The target is a bacterial DUF5615 domain-containing protein.

Target sequence: MIVLDHNIPEDQAEQLRRRRTHFRQIGFEVGRPEWDDQQEILRFLHATKQITFFTRDLGFFRAPLRHANYCLVVLTVPVLETAHYVSKLLRHPHFNTRAKRNGKVMKVSTKNINFWEIGRQRQSTARW

Starting minibinder: MSRSKREAFEVLARLARRLNYDHVAEFLRRQFEAAGDNEDLYRRLAAAAERFEAGGDAIPEIEALFDELGLPKLRRFMVSLLFRIRA

Backbone model:
């Protein structure tokens, strides 16, 4: 399941709908609008399982947040390119299934994808 | 809540409830109760929300009014709500 943080703008969410990406968003379909605390979001992700969570909050890009139940994706691309890079990540050969994404904490930039994964101490890099 | 703020709340909450987002309507109520007042801006917000409810194109005006009110998180949720209604 794809979940968008509340900081993903509606024009980008609309672009994802036009691309037929099925998602839920914090404060609408899941959670509450008051959820801006990282811990509330992480408890939800842990309990629900099999979620890929997209956010623009760099505070989620931390190795200790790795967990087998979910994937965290921090988007550092320009805000108007958010939907493009979400779609691009979901099509990426190394990350195109939930099984491939689970257990990772990822930072997506225009240049590359940096990530931690369970079982490795060092940050890894994937190219586009 | 002032009269104009209550009128604006009632229209926007009615829109949220149309999509079964009672929790968004409750969030809106709490935000309006905590926010400062501006009778002119809230009057204009109520009128713009009513125009949207009647089928008019009012989303840019509603967005601008939330910017003038200084309520950026609420603006984001309300703009997203209005687009979901149009979808």
């Amino acid at each position: 399941m794809i979940v968008l943080d509340h900081n993903i703008p509606e024009d980008q969410a609309e672009q994802l709908r036009r691309r037929r990406t099925h998602f839920r968003q914090i404060g609408f379909e899941v959670g509450r609008p008051e959820w801006d605390d990282q811990q509330e979001i992480l408890r939800f992700l842990h309990a629900t399982k099999q979620i890929t969570f997209f956010t623009r909050d760099l505070g989620f890009f931390r190795a200790p947040l790795r967990h087998a139940n979910y994937c965290l994706v921090v988007l550092t691309v320009p805000v108007l390119e958010t939907a493009h890079y979400v779609s691009k990540l979901l099509r990426h050969p190394h990350f195109n299934t939930r099984a491939k994404r689970n257990g990772k904490v990822m930072k997506v930039s225009t240049k590359n994808i940096n990530f931690w994964e369970i079982g490795r101490q060092r940050q890894s890099t994937a190219r586009w | 809540m002032s009269r104009s703020k209550r009128e604006a709340f009632e229209v926007l909450a009615r829109l949220a409830r149309r999509l079964n987002y009672d929790h968004v309507a409750e969030f809106l109520r709490r935000q309006f109760e905590a926010a400062g007042d501006n009778e002119d801006l809230y009057r204009r917000l109520a009128a713009a929300a009513e125009r949207f409810e009647a089928g008019g194109d009012a989303i840019p005006e509603i967005e601008a009014l939330f910017d003038e009110l200084g309520l950026p998180k609420l603006r984001r949720f309300m703009v997203s709500l209005l687009f979901r209604i149009r979808a």

All structures and binding outcomes here were predicted by computation, and none was measured.

## Mutant 1

The binder replacements p.Phe27Ile + p.Phe77His made predicted affinity much lower than for the starting design. Phe27 had rested against target Pro33 and Glu34, and Phe77 against target His6, Gly27, Phe28 and Pro33. The mutant could not be placed reliably, perhaps because a branched isoleucine and a polar histidine covered this surface poorly.

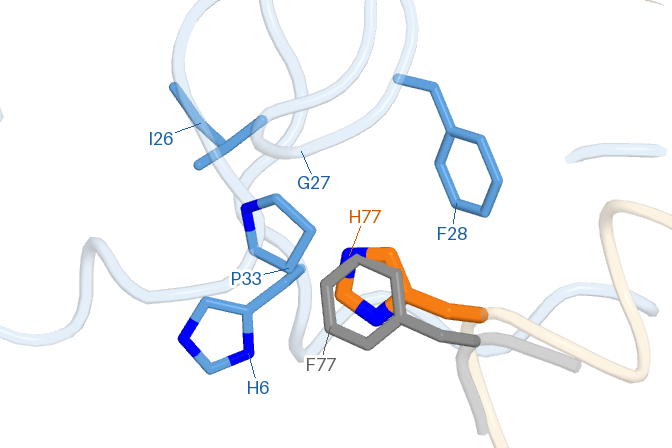
Replacement p.Phe77His overlaid on the earlier pose, with the old side chain gray, the new one orange, and target His6, Gly27, Phe28 and Pro33 blue. Only one of the repeated predictions is pictured each time, with dashes for its possible hydrogen bonds; the text counts only contacts that most of the models share.

## Mutant 2

With p.His23Thr + p.Phe27Arg + p.Lys73His, computed binding went down sharply. His23 had hydrogen-bonded to the backbone of target Gly27 and Phe28, while Lys73 had bonded to the target's Pro33 backbone and paired with its Asp36. No dependable pose emerged. Shorter side chains may have missed those partners, and arginine may have suited Pro33 less than a ring did.

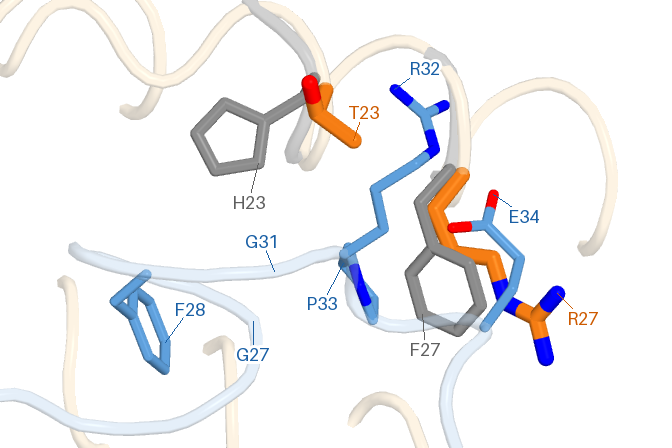
Replacements p.His23Thr + p.Phe27Arg on the earlier pose, beside target Gly27, Phe28, Pro33 and Glu34.

## Mutant 3

The pair p.Arg30His + p.Arg84Asn gave a far poorer predicted binder. Arg30 had formed a salt bridge with target Glu34, and Arg84 with target Glu10 and Glu29, besides contacting Gln25 and Phe28. Losing long, positive side chains opposite these acids could explain why no convincing complex was found.

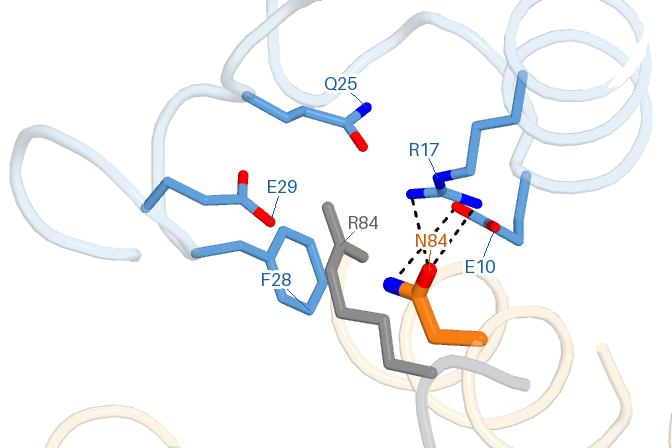
Replacement p.Arg84Asn among target Glu10, Arg17, Gln25, Phe28 and Glu29.

## Mutant 4

After p.Tyr21His + p.Phe27Val, the modelled interaction got much weaker. Tyr21, in a binder loop, had leaned on target Phe28 and hydrogen-bonded to Glu29. The mutant's placement was uncertain, but histidine may have lacked that reach, and valine offered less surface to target Pro33.

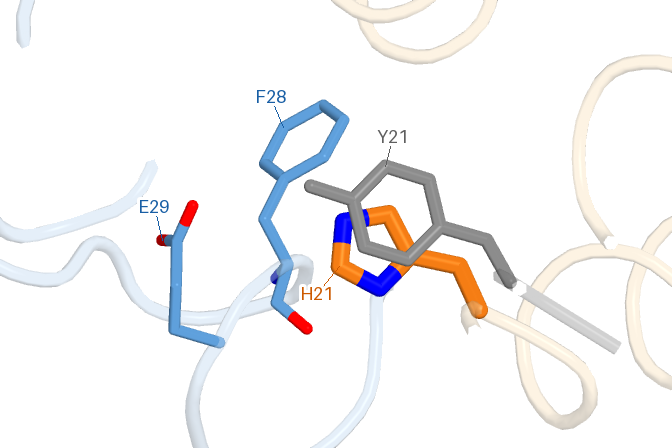
Replacement p.Tyr21His beside target Phe28 and Glu29.

## Mutant 5

Introducing p.Arg17Tyr + p.Ser80Asn + p.Phe83Tyr left predicted affinity about the same, so the starting design was kept. Binder position 17 had no lasting target contact before or after. Asn80, like serine, lay against target Glu10 and Phe28, now hydrogen-bonding to the Glu10 backbone, and Tyr83 preserved the ring contact with Glu10.

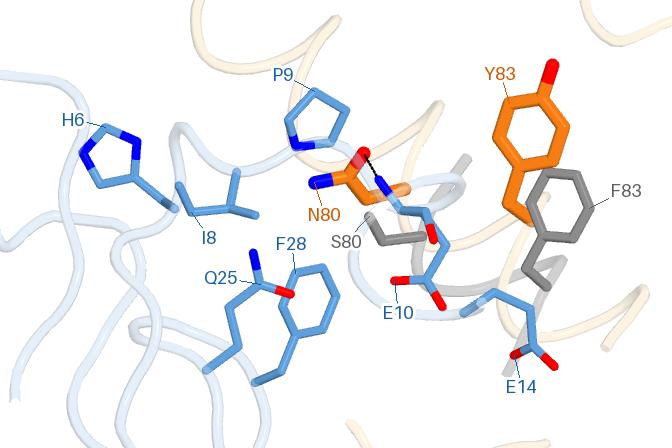
Replacements p.Ser80Asn + p.Phe83Tyr near target Glu10, Glu14 and Phe28.

## Mutant 6

The mutant p.Phe27Gly + p.Arg84Lys was predicted to bind far worse, and had no trustworthy pose. Glycine removed the ring facing target Pro33 and may have loosened the binder's second helix. Lysine kept the charge at 84, but lacked arginine's broad hydrogen-bonding group. Either replacement could have been responsible.

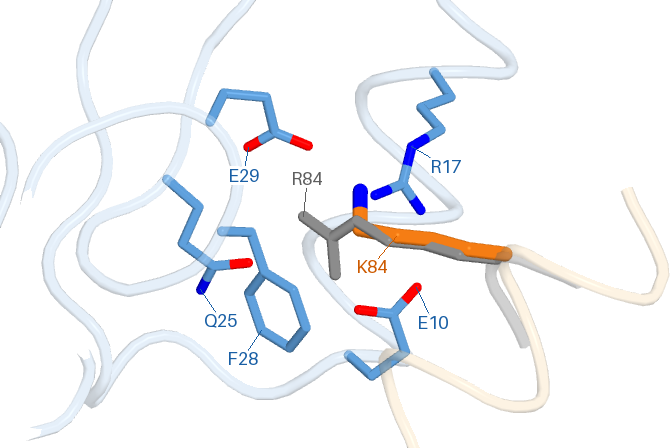
Replacement p.Arg84Lys on the earlier pose, with target Glu10, Gln25, Phe28 and Glu29.

## Mutant 7

Computed binding went down with p.Lys73His + p.Phe77Met, both in the binder's fifth helix. His73 only grazed target Pro33, losing lysine's backbone hydrogen bond and its salt bridge to target Asp36. Met77 still met target Phe28 and Pro33 but not His6 or Gly27, suggesting that a flexible chain only partly substituted for the ring.

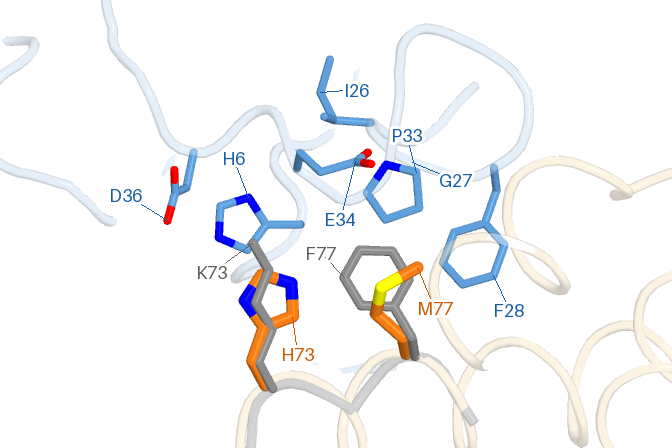
Replacements p.Lys73His + p.Phe77Met with target His6, Phe28, Pro33 and Asp36.

## Mutant 8

With p.His23Phe + p.Phe27Tyr, predicted affinity was higher, and this became the best design so far. Phe23 traded histidine's backbone hydrogen bonds for packing against target Arg32, while Tyr27 kept a ring on target Pro33 and Glu34. Elsewhere, binder Arg84 lost its salt bridge to target Glu10. Better packing along the second helix may have outweighed these losses, though neither replacement was tested alone.

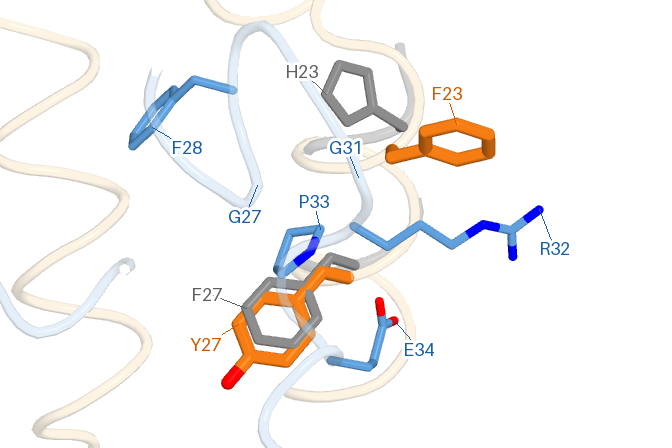
Replacements p.His23Phe + p.Phe27Tyr beside target Arg32, Pro33 and Glu34.

## Mutant 9

On that new background, p.Arg30His + p.Arg84Trp made the modelled interaction far weaker. The arginines had paired with target Glu34 and Glu29, respectively, and the mutant had no well-defined placement. As in mutant 3, lost charge pairing was a plausible cause.

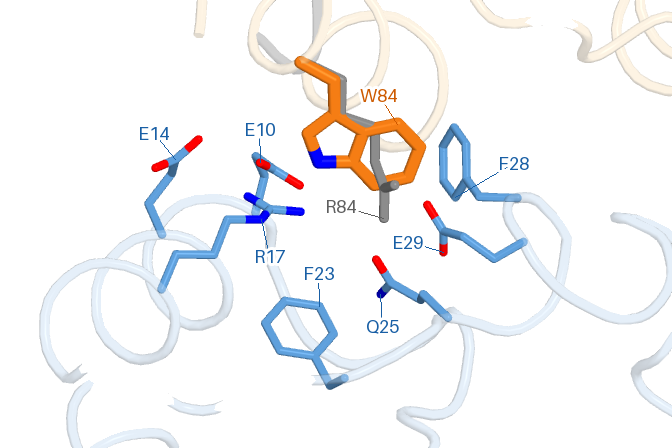
Replacement p.Arg84Trp on the earlier pose, near target Arg17, Gln25, Phe28 and Glu29.

## Mutant 10

The combination p.Phe77Tyr + p.Phe83Ser + p.Arg84Trp was a much poorer predicted binder. It added a hydroxyl to the ring beside target Phe28 and Pro33, removed the ring on target Glu10, and took away the charge facing target Glu29. Without a reliable pose, I could not tell which mattered most.

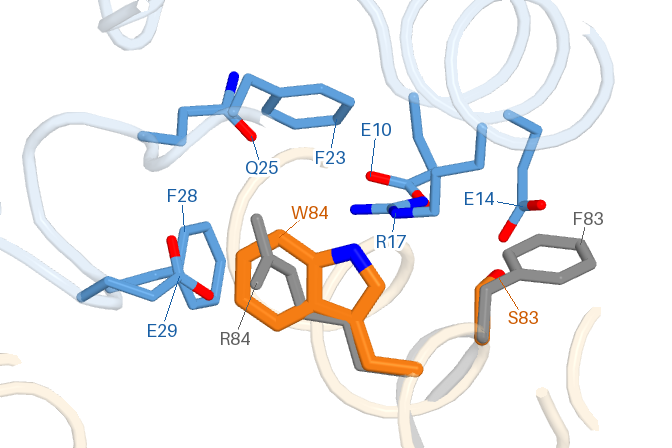
Replacements p.Phe83Ser + p.Arg84Trp on the earlier pose, with target Glu10, Glu14, Phe28 and Glu29.

## Mutant 11

With p.Phe23His + p.Glu63Arg + p.Phe83Tyr, computed binding went up greatly. This became the best design so far, with Tyr27 carried along. The restored His23 regained its hydrogen bonds to the backbone of target Gly27 and Phe28 while keeping contact with Arg32. In the fourth helix, Glu63 had made no steady contact, whereas Arg63 formed a salt bridge with target Glu10. Tyr83 reached target Glu14 as well as Glu10.

Binder Arg75 also paired with target Glu10, and binder Val79 settled against it as Ser80 let go. Binder Lys73 lost its bridge to target Asp36, and binder Arg86 came near the like-charged target Arg18. Surrounding Glu10 with positive charge probably helped, but the replacements' contributions could not be separated.

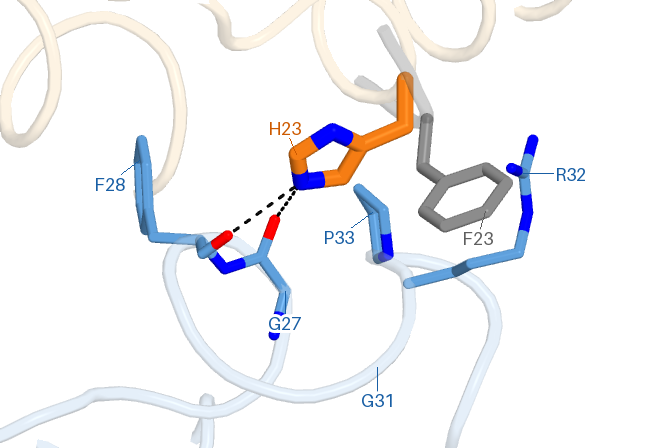
Replacement p.Phe23His beside target Gly27, Phe28 and Arg32.

## Mutant 12

Predicted affinity was far lower after p.Val24Trp + p.Arg76Thr. Val24 had touched target Phe28, and tryptophan added contact with Pro33 and a hydrogen bond to the Gly27 backbone. Arg76, however, had bonded to the target's His6 backbone and lain along Glu10, whereas threonine only brushed His6. The bridge from binder Arg63 to Glu10 also went, as did some backbone bonding by binder His23 and Lys73, suggesting a shifted fit.

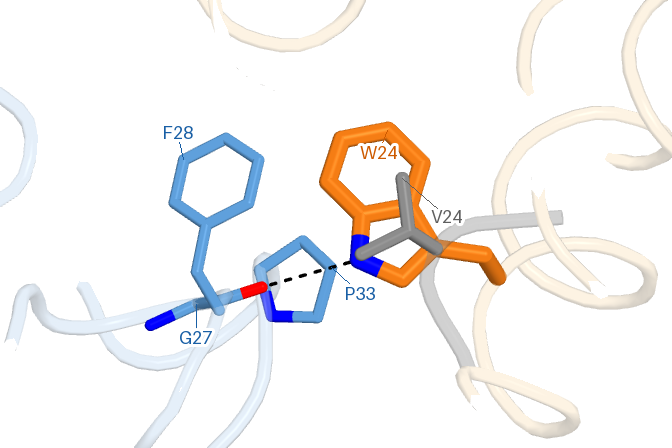
Replacement p.Val24Trp with target Gly27, Phe28 and Pro33.

## Mutant 13

The mutant p.Met1Leu + p.Leu12Phe + p.Ser80Asn was predicted to bind worse. Binder positions 1 and 12 had no persistent target contact in either form. Asn80 kept serine's contact with target Phe28, and added packing against Glu10 and a hydrogen bond to Gln25. These contacts did not explain the decline.

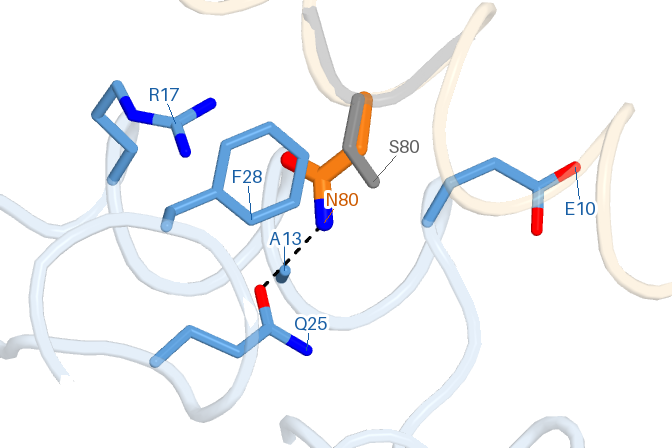
Replacement p.Ser80Asn near target Glu10, Gln25 and Phe28.

## Mutant 14

The modelled interaction became much weaker with p.Tyr27Trp + p.Arg75His. Trp27 stayed on target Pro33 but lost Glu34, and His75 gave up arginine's salt bridge to target Glu10. Binder Lys73 exchanged its bond to the target's Pro33 backbone for a bridge to Asp36. Both an oversized ring and the missing charge may have contributed.

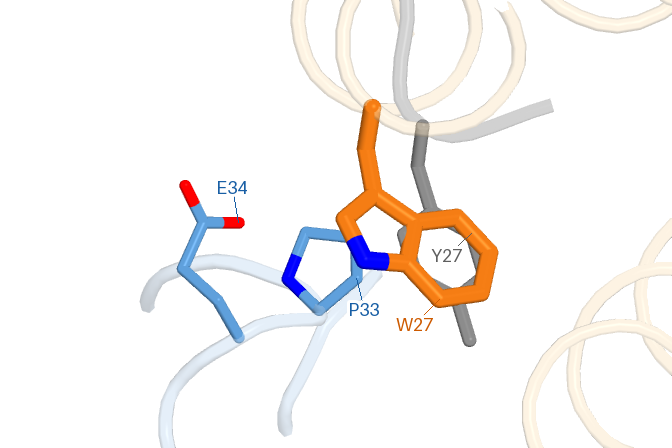
Replacement p.Tyr27Trp beside target Pro33 and Glu34.

## Mutant 15

Making p.His23Leu + p.Tyr83Asn sent computed binding steeply down. Leu23 still touched target Arg32, but its side chain could not hydrogen-bond to the target backbone. Asn83 retained target Glu10 but not Glu14. Binder Arg63 and Arg75 lost their bridges to Glu10, and Arg76 its bond to target His6. Renewed contacts from binder Lys73 and Ser80 apparently did not compensate.

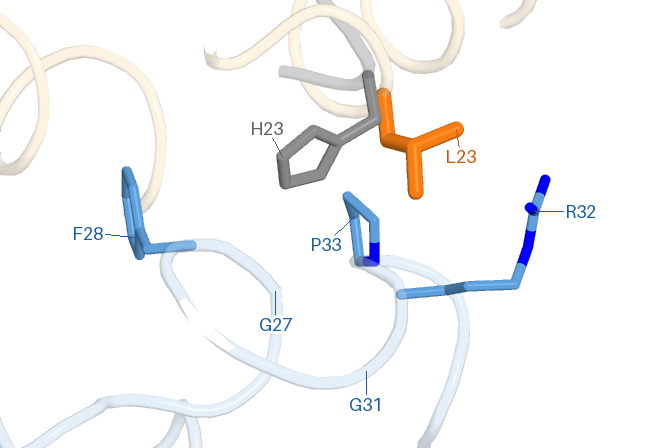
Replacement p.His23Leu with target Gly27, Phe28 and Arg32.

## Mutant 16

The set p.Asn20Gly + p.Met78Gly + p.Ser80Asn yielded a far poorer predicted binder. Positions 20 and 78 made no steady target contact before or after, and Asn80 behaved as in mutant 13. Yet binder Lys73 lost its bond to target Pro33, and Phe77 its contact with target His6. Glycine may have destabilized the fifth helix or the loop around binder position 20.

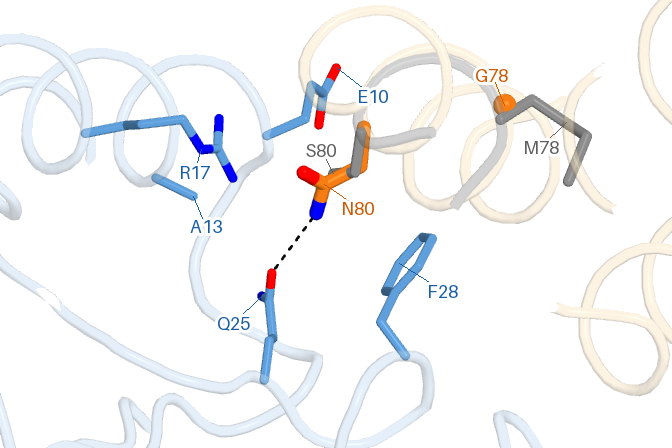
Replacements p.Met78Gly + p.Ser80Asn, shown with target Glu10, Gln25 and Phe28.

## The best design and what the target wants

Mutant 11 was best overall, with a confidently modelled interface and far higher predicted affinity than the start. Its net replacements were p.Phe27Tyr + p.Glu63Arg + p.Phe83Tyr.

Final sequence: MSRSKREAFEVLARLARRLNYDHVAEYLRRQFEAAGDNEDLYRRLAAAAERFEAGGDAIPEIRALFDELGLPKLRRFMVSLLYRIRA

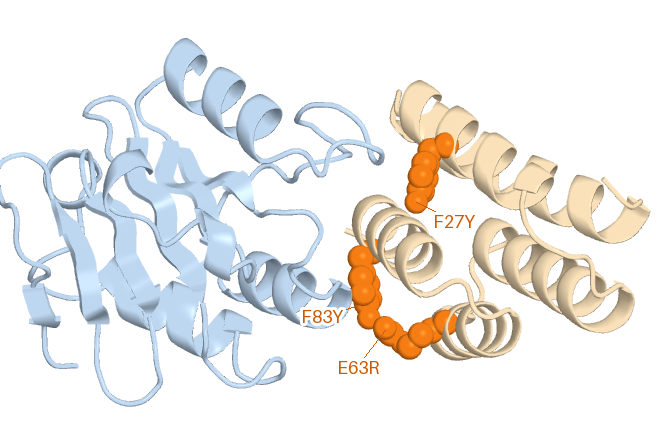
The final complex, with the target pale blue, the binder pale orange and side chains that differ from the start as orange spheres.

The predictions favored a binder that enclosed target Phe28 with Tyr21, Val24, Phe77, Ser80, Leu81 and Arg84. Along the same target loop, they favored histidine at binder position 23 for backbone hydrogen bonds, tyrosine at 27 against Pro33 and Glu34, and a long lysine at 73 to reach the Pro33 backbone.

The target's acids were best met by binder arginines, with 63, 75 and 76 around Glu10, 30 opposite Glu34, and 84 opposite Glu29, while Tyr83 covered Glu10 and Glu14.

Because replacements always came in groups, these individual preferences remain inferences. On that footing, the predictions argued against removing those arginines, giving up the rings at binder positions 27, 77 or 83, placing tryptophan at 24, 27 or 84, and putting glycine into the contacting helices.